# Side-chain requirements for a minibinder against a glutaredoxin domain

This site on a glutaredoxin domain-containing protein from Chloroflexota mixes aromatic and aliphatic side chains with charged groups and exposed strand backbone. A binder must cover the nonpolar surface while supplying partners for the polar groups it shields from water.

Target sequence: MTRGSPLPIRMYARPDCEDSALARDRLRELGIPFVEINIDEDEEAARYVERLNRGFRSTPTIVFGDEAFYIVEPTVEQLDEALRRAGYEIPVRSP

Starting 93-residue minibinder: GVEVELKYSIKNEKELKKVLKEAEKKLKEKGYTLASKEEREDVIEEMKVLMPKGDFGFFLLPAKKDGNRYAIKIAQERKGDIYELELTVRKKQ

The predicted pose of the binder on its target:
Amino acid sequence: MTRGSPLPIRMYARPDCEDSALARDRLRELGIPFVEINIDEDEEAARYVERLNRGFRSTPTIVFGDEAFYIVEPTVEQLDEALRRAGYEIPVRSP
Amino acid sequence: GVEVELKYSIKNEKELKKVLKEAEKKLKEKGYTLASKEEREDVIEEMKVLMPKGDFGFFLLPAKKDGNRYAIKIAQERKGDIYELELTVRKKQ
């Protein structure tokens, strides 16, 4: 109970990416705050994602904390597990 | 979406190389041209480094099929004394 706050979340996304929308919807459903960065409008952000992903501008790419870890194009189960690792309380049930 | 999904459970580094070679064979049989041996070995070394340190990691490798570009995503998750690996193949632009 004395641990610090959960890791903050940055989601690199594109507006018309279905995978980005799924992750966005899940985070909102859970009431979890996050910063969304549109890589179609931010070339430096796009290059950062590309560097993380070995040449792919894959979205969503979700970075936790001060680059403590990251995930890319997660399933809902993978997103939920990453959120638990980041310190958020997430229900066990899957959709 | 996902065109191919392969799942493995492994205990150690020796099993990592074995299952990745099995996955390579299956992907080649499905018509994919895989990344260079150097690129594949680089990712394997990254996976080995993560195994003792982290519970969760993602790795990407390029592939090609029928003139299209693909990404092979490898998700590595430690669950107790084993590691679960999920490889998915998705078309990229």

All structures and outcomes here are model predictions, untested by experiment. Each candidate adds binder mutations to the baseline, the best design so far.

## 1. p.Gly54Pro and p.Phe56Leu

Binder loop residue Gly54 grazes target Arg85, while binder Phe56, in strand 2, packs against target Gln78 and makes a backbone hydrogen bond to Arg85. With both mutations, predicted binding holds steady, and the baseline stays.

Pro54 now makes the backbone bond, and Leu56 meets target Ala82 and Arg85, apparently an even exchange.

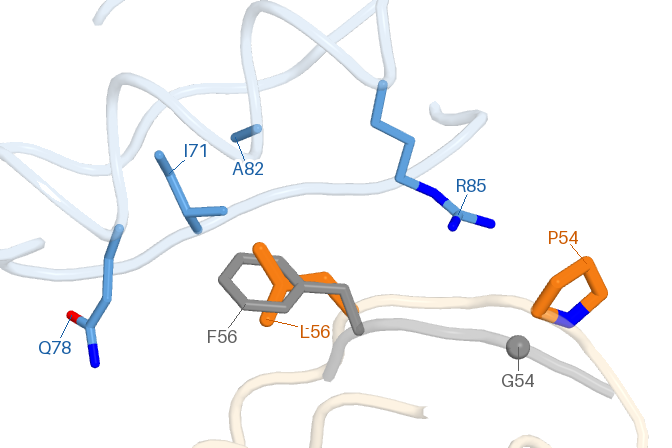
Mutations p.Gly54Pro and p.Phe56Leu (old side chains gray, new orange) beside target Gln78, Ala82 and Arg85 (blue). Dashes in these pictures mark polar contacts in a single prediction; a bond that most other predictions lack is treated as absent in the text.

## 2. p.Glu46Leu and p.Lys73Gln

Binder Glu46, in helix 2, forms a salt bridge with target Arg54. Binder Lys73, in strand 3, hydrogen-bonds to target Gln78 and the Val72 and Glu73 backbone. The binder bearing these mutations is predicted to stick far worse than the baseline.

No reliable binding mode emerges, and losing either charged side chain could be responsible.

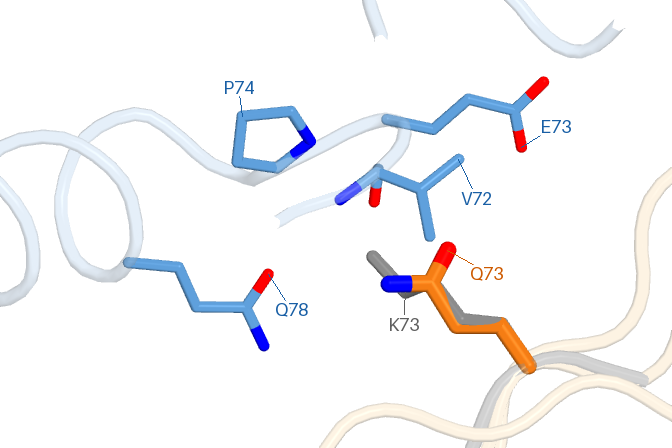
Mutation p.Lys73Gln overlaid on the earlier pose, with target Val72, Glu73 and Gln78.

## 3. p.Phe56Ile and p.Phe58Asp

Both binder phenylalanines lie in strand 2 and touch target Gln78, and Phe58 also covers target Ile71 and Val72. Computationally, this candidate binds favorably compared with the baseline and replaces it.

Ile56 packs against target Phe69, Glu81, Ala82 and Arg85. Asp58 pairs backbone to backbone with target Tyr70 and hydrogen-bonds to the Val72 backbone. Target Arg85 also gains a salt bridge from binder Glu77 and backbone bonds from binder Asp55 and Arg78. Removing two bulky rings may let the strands approach, though neither mutation can be credited alone.

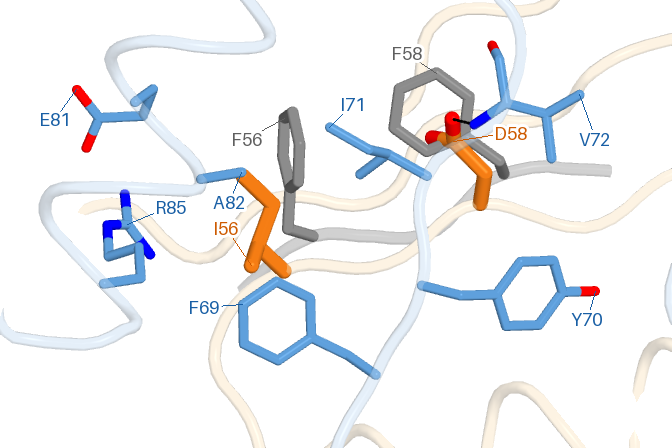
Mutations p.Phe56Ile and p.Phe58Asp with target Phe69 through Val72, Glu81, Ala82 and Arg85.

## 4. p.Ile56Ala and p.Ala71Tyr

Binder Ile56 lies between target Phe69 and the helix bearing Ala82, and binder Ala71, in strand 3, touches target Phe56. With these mutations, the modelled binder grips the target far worse.

Its placement becomes uncertain. Alanine may leave a gap, while tyrosine may crowd the target's ring.

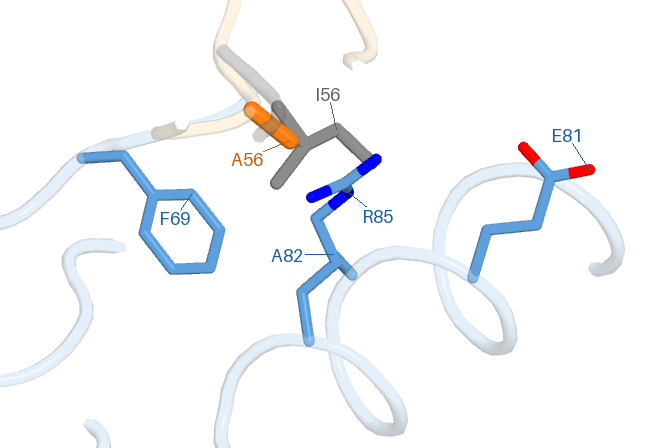
Mutation p.Ile56Ala with target Phe69, Glu81, Ala82 and Arg85.

## 5. p.Pro62Ile and p.Arg78His

Binder Pro62, in strand 2, rests against target Phe56, and binder Arg78, in strand 3, makes a backbone bond to target Arg85. With both replaced, predicted binding weakens sharply.

The model finds no dependable complex. Histidine could in principle keep a backbone bond, so suspicion falls tentatively on losing proline's compact ring.

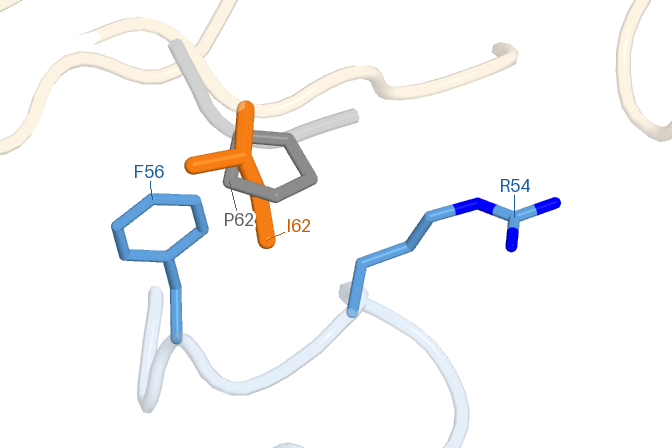
Mutation p.Pro62Ile beside target Arg54 and Phe56.

## 6. p.Asp55Leu and p.Lys73Met

Binder loop residue Asp55 contacts target Arg85, and binder Lys73 bonds to target Gln78 and the Val72 backbone. The binder bearing these mutations is expected to stick much worse than the baseline.

Docking is unresolved. Methionine approximates lysine's length without its hydrogen-bond donor, and leucine removes a negative charge beside an arginine, so either may contribute.

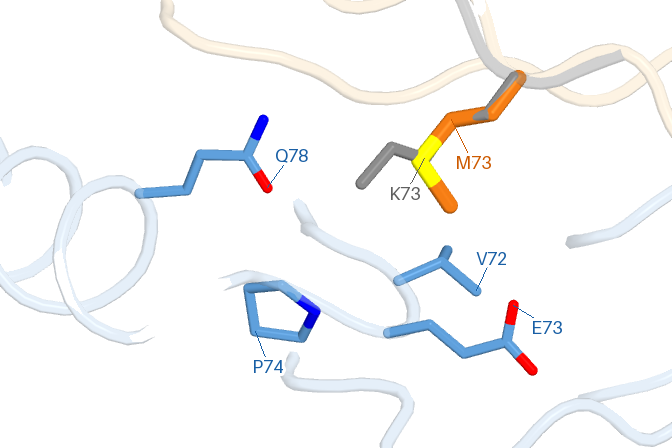
Mutation p.Lys73Met overlaid on the earlier pose, with target Val72 and Gln78.

## 7. p.Glu46Gln and p.Lys73Ile

Binder Glu46 pairs with target Arg54, while binder Lys73 links target Val72 and Gln78. Computationally, the candidate binds very unfavorably compared with the baseline.

No clear orientation results. Glutamine cannot form the salt bridge, nor isoleucine the side-chain hydrogen bonds, which plausibly loosens two separate anchors.

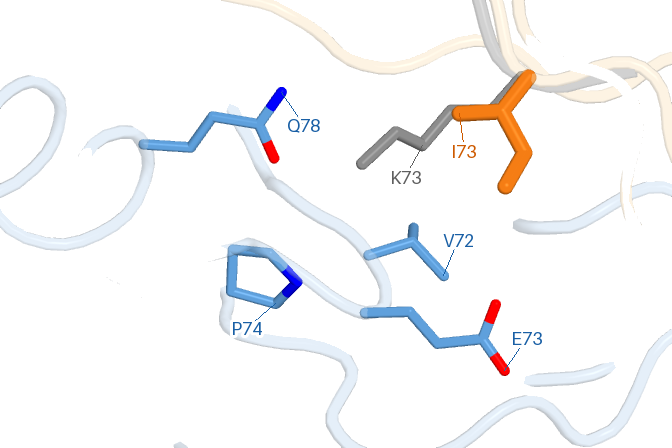
Mutation p.Lys73Ile superposed on the earlier pose, near target Val72 and Gln78.

## 8. p.Tyr70Val and p.Lys73Gln

In binder strand 3, Tyr70 only brushes target Phe56, whereas Lys73 bonds to target Val72 and Gln78. With these mutations, the binder is predicted to grip far worse.

The complex is poorly defined. Glutamine can donate hydrogen bonds but may lack the reach or charge needed here, although valine could also disturb the binder's own packing.

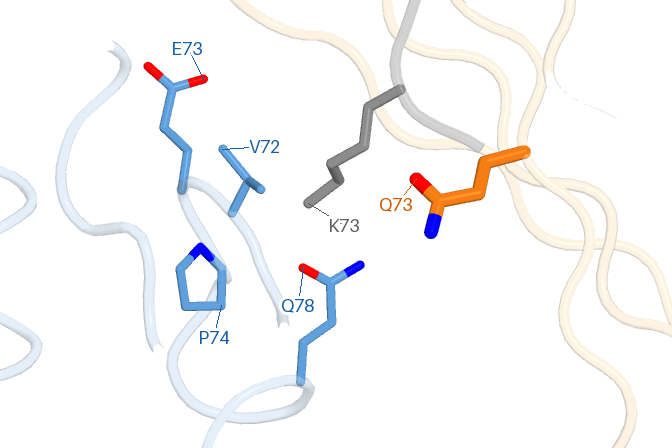
Mutation p.Lys73Gln laid onto the earlier pose, beside target Val72, Pro74 and Gln78.

## 9. p.Arg90Asn and p.Lys92Leu

Binder Arg90, in strand 4, and Lys92, in the following loop, both form salt bridges with target Glu73. Lys92 also contacts target Phe56 and Ser58. With both mutations, computed binding weakens greatly.

The binder has no settled position, possibly because the target carboxylate loses both positive partners.

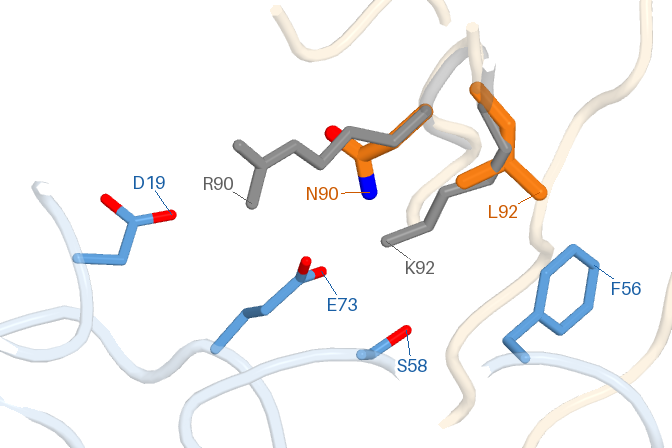
Mutations p.Arg90Asn and p.Lys92Leu overlaid on the earlier pose, with target Asp19, Phe56, Ser58 and Glu73.

## 10. p.Asp55Ala and p.Ile56Val

Binder Asp55 and Ile56 both touch target Arg85, and Ile56 also reaches target Phe69, Glu81 and Ala82. The binder bearing these mutations is predicted to stick far worse than the baseline.

Val56 touches only Arg85, which Ala55 scarcely reaches. Binder Gly54 gains a backbone bond to that arginine, but binder Glu77 loses its salt bridge. The shorter side chains probably underfill this patch.

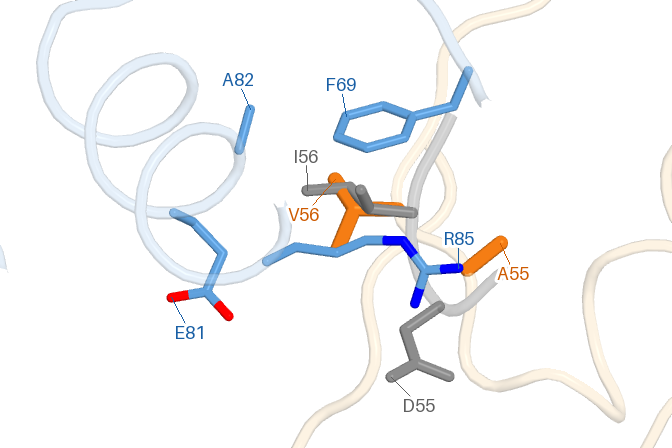
Mutations p.Asp55Ala and p.Ile56Val with target Phe69, Glu81, Ala82 and Arg85.

## 11. p.Ile56Asn and p.Lys92Tyr

Binder Ile56 covers target Phe69 and Ala82, and binder Lys92 bonds to target Ser58 and Glu73. Computationally, this candidate compares very unfavorably with the baseline.

No trustworthy arrangement appears. Likely costs are a polar amide against nonpolar surface and a lost salt bridge.

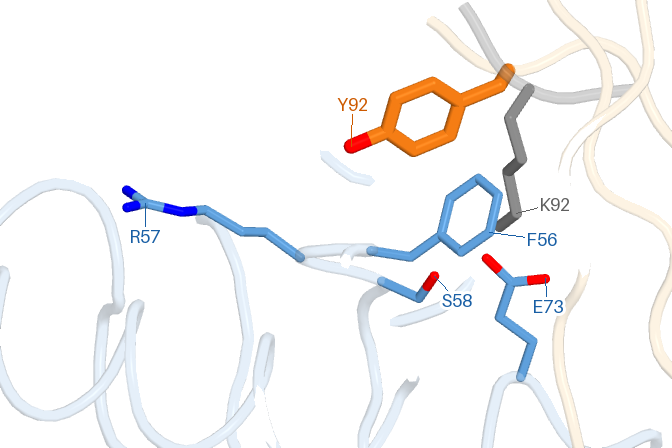
Mutation p.Lys92Tyr with target Phe56, Arg57, Ser58 and Glu73.

## 12. p.Ile56Met and p.Lys92Met

Methionine replaces both binder Ile56, against the target helix, and binder Lys92, paired with target Glu73. With these mutations, the modelled binder grips much worse.

Its contacts cannot be assigned reliably. Methionine offers neither isoleucine's branching nor lysine's charge, suggesting that nonpolar bulk is insufficient in at least one position.

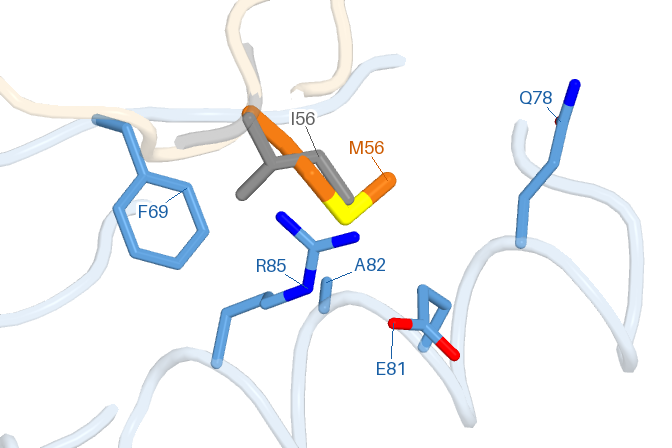
Mutation p.Ile56Met overlaid on the earlier pose, with target Phe69, Ala82 and Arg85.

## 13. p.Pro62Tyr and p.Ala71Leu

Binder Pro62 and Ala71 meet target Phe56 from strands 2 and 3. With both mutations, predicted binding weakens severely.

The model cannot place the binder securely. As in candidates 4 and 5, larger side chains may occupy space that the target's ring needs.

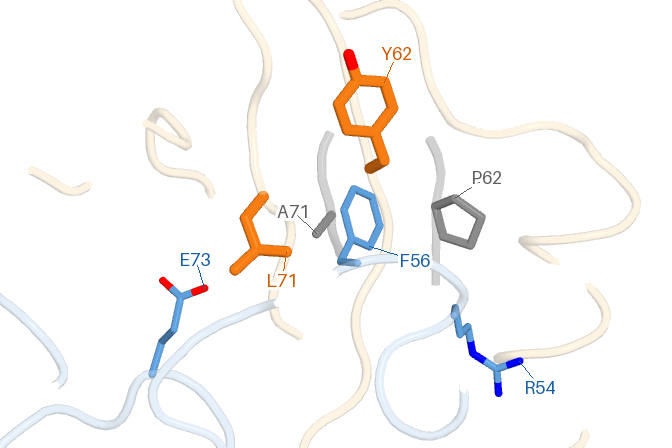
Mutations p.Pro62Tyr and p.Ala71Leu with target Arg54, Phe56 and Glu73.

## 14. p.Ile56Trp and p.Lys92Arg

Binder Ile56 sits against target Phe69 and the adjacent helix, while binder Lys92 contacts target Phe56, Ser58 and Glu73. The binder bearing these mutations is expected to stick far worse than the baseline.

No convincing complex forms. Arginine preserves the charge, making tryptophan's bulk the likelier cause, though the broader guanidinium group might also fit poorly.

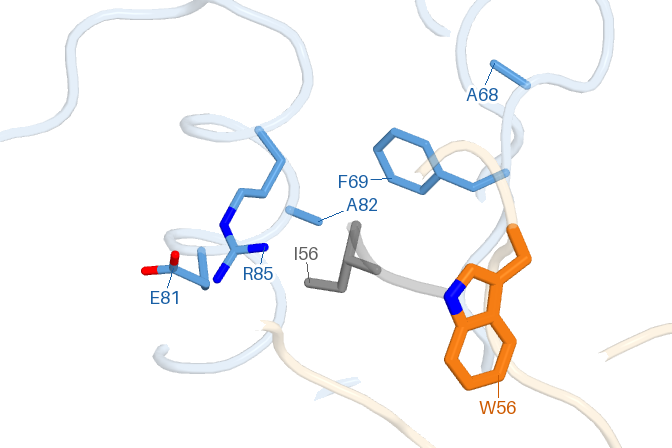
Mutation p.Ile56Trp superposed on the earlier pose, near target Phe69, Ala82 and Arg85.

## 15. p.Gly54Pro and p.Asp58Thr

Binder Gly54 has no persistent target contact, and binder Asp58 engages target Tyr70, Ile71 and Val72. Computationally, the candidate binds favorably compared with the baseline and takes its place.

Pro54 packs against target Phe69 and Arg85, with a backbone bond to the latter. Thr58 keeps only the Val72 backbone bond, and binder Asp42 gains a salt bridge to target Arg54. On the binder, Asp55 stops packing against Arg85, Ile56 leaves Phe69, and Lys73 loses its Val72 bond. Proline may stiffen the loop usefully, but it brings no net gain in candidate 1, so threonine or the surrounding residues may matter too.

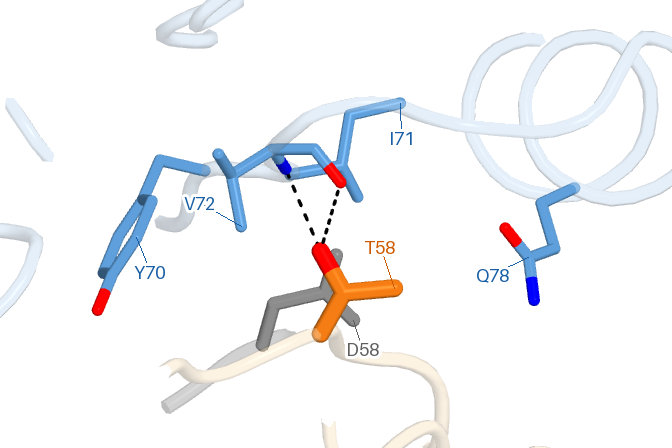
Mutation p.Asp58Thr with target Tyr70, Ile71, Val72 and Gln78.

## 16. p.Gly57Tyr and p.Leu60Ala

In binder strand 2, Gly57 skims target Tyr70, and Leu60 covers target Asn53, Phe56 and Val72. With these mutations, the binder is predicted to grip far worse.

Its binding mode is indeterminate. Alanine probably opens a central cavity, and tyrosine may obstruct the target strand.

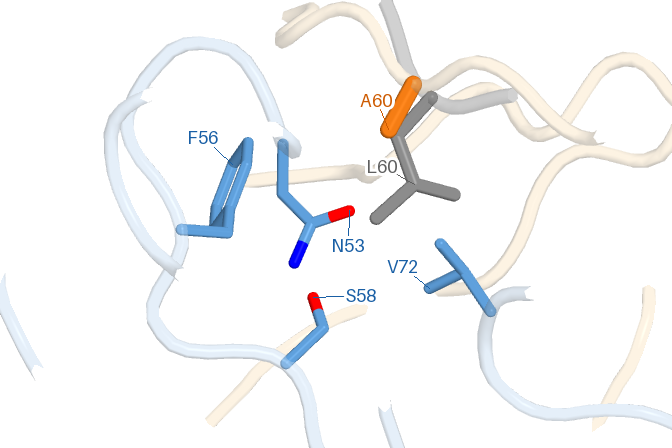
Mutation p.Leu60Ala with target Asn53, Phe56, Ser58 and Val72.

## 17. p.Leu50Ile and p.Asp55Gln

Binder Leu50, in helix 2, lightly touches target Ala68 and Phe69, and binder Asp55 now forms a salt bridge with target Arg85. With both mutations, predicted binding weakens greatly.

Ile50 makes no lasting contact, and Gln55 hardly reaches Arg85. Binder Pro54 leaves Phe69, while binder Ile56 trades Arg85 for target Gln78. Losing the charge pair may displace the loop, though the helix mutation could contribute.

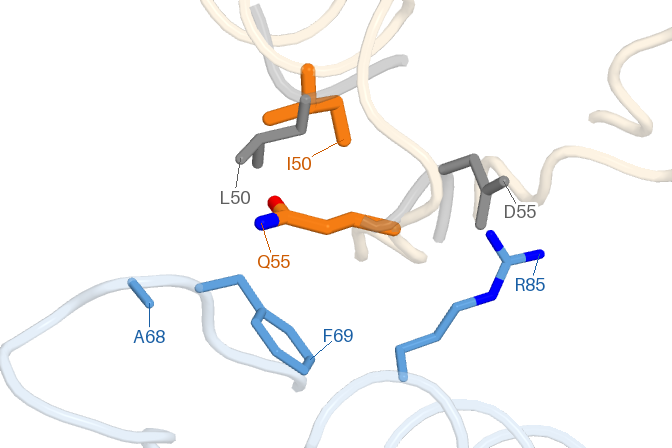
Mutations p.Leu50Ile and p.Asp55Gln with target Ala68, Phe69 and Arg85.

## The resulting design and what the target favors

Candidate 15 is best overall, carrying p.Gly54Pro, p.Phe56Ile and p.Phe58Thr relative to the start. Its interface is confidently modelled, and its predicted binding is far better than the starting design's.

Final sequence: GVEVELKYSIKNEKELKKVLKEAEKKLKEKGYTLASKEEREDVIEEMKVLMPKPDIGTFLLPAKKDGNRYAIKIAQERKGDIYELELTVRKKQ

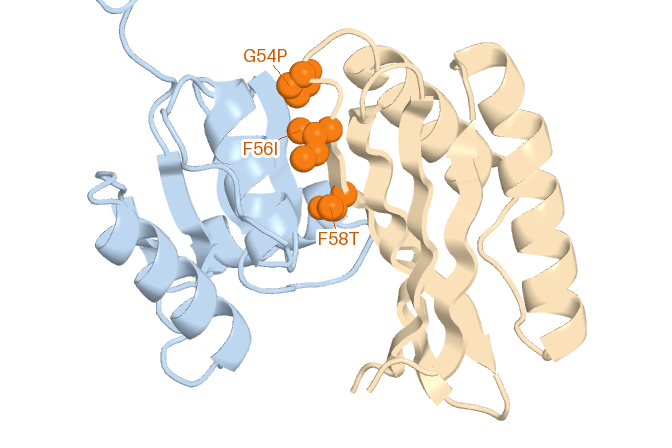
The final complex, with the target pale blue, the binder pale orange and side chains differing from the start as orange spheres.

Because the mutations come in pairs, individual preferences remain inferences. Around target Phe69, Ala82 and Arg85, the predictions favor binder Pro54, an acidic Asp55 and a medium-sized, branched Ile56. Beside the target Val72 backbone, they favor a small hydrogen-bonding residue such as binder Thr58. Target Phe56 appears best accommodated by binder Leu60 together with compact Pro62 and Ala71.

The favored polar anchors are binder Asp42 and Glu46 opposite target Arg54, binder Lys73 at target Gln78 and the nearby backbone, and binder Lys92 at target Ser58 and Glu73. The predictions argue against neutralizing these anchors, trimming binder Ile56 or Leu60, placing a polar or very bulky residue at binder position 56, and crowding target Phe56.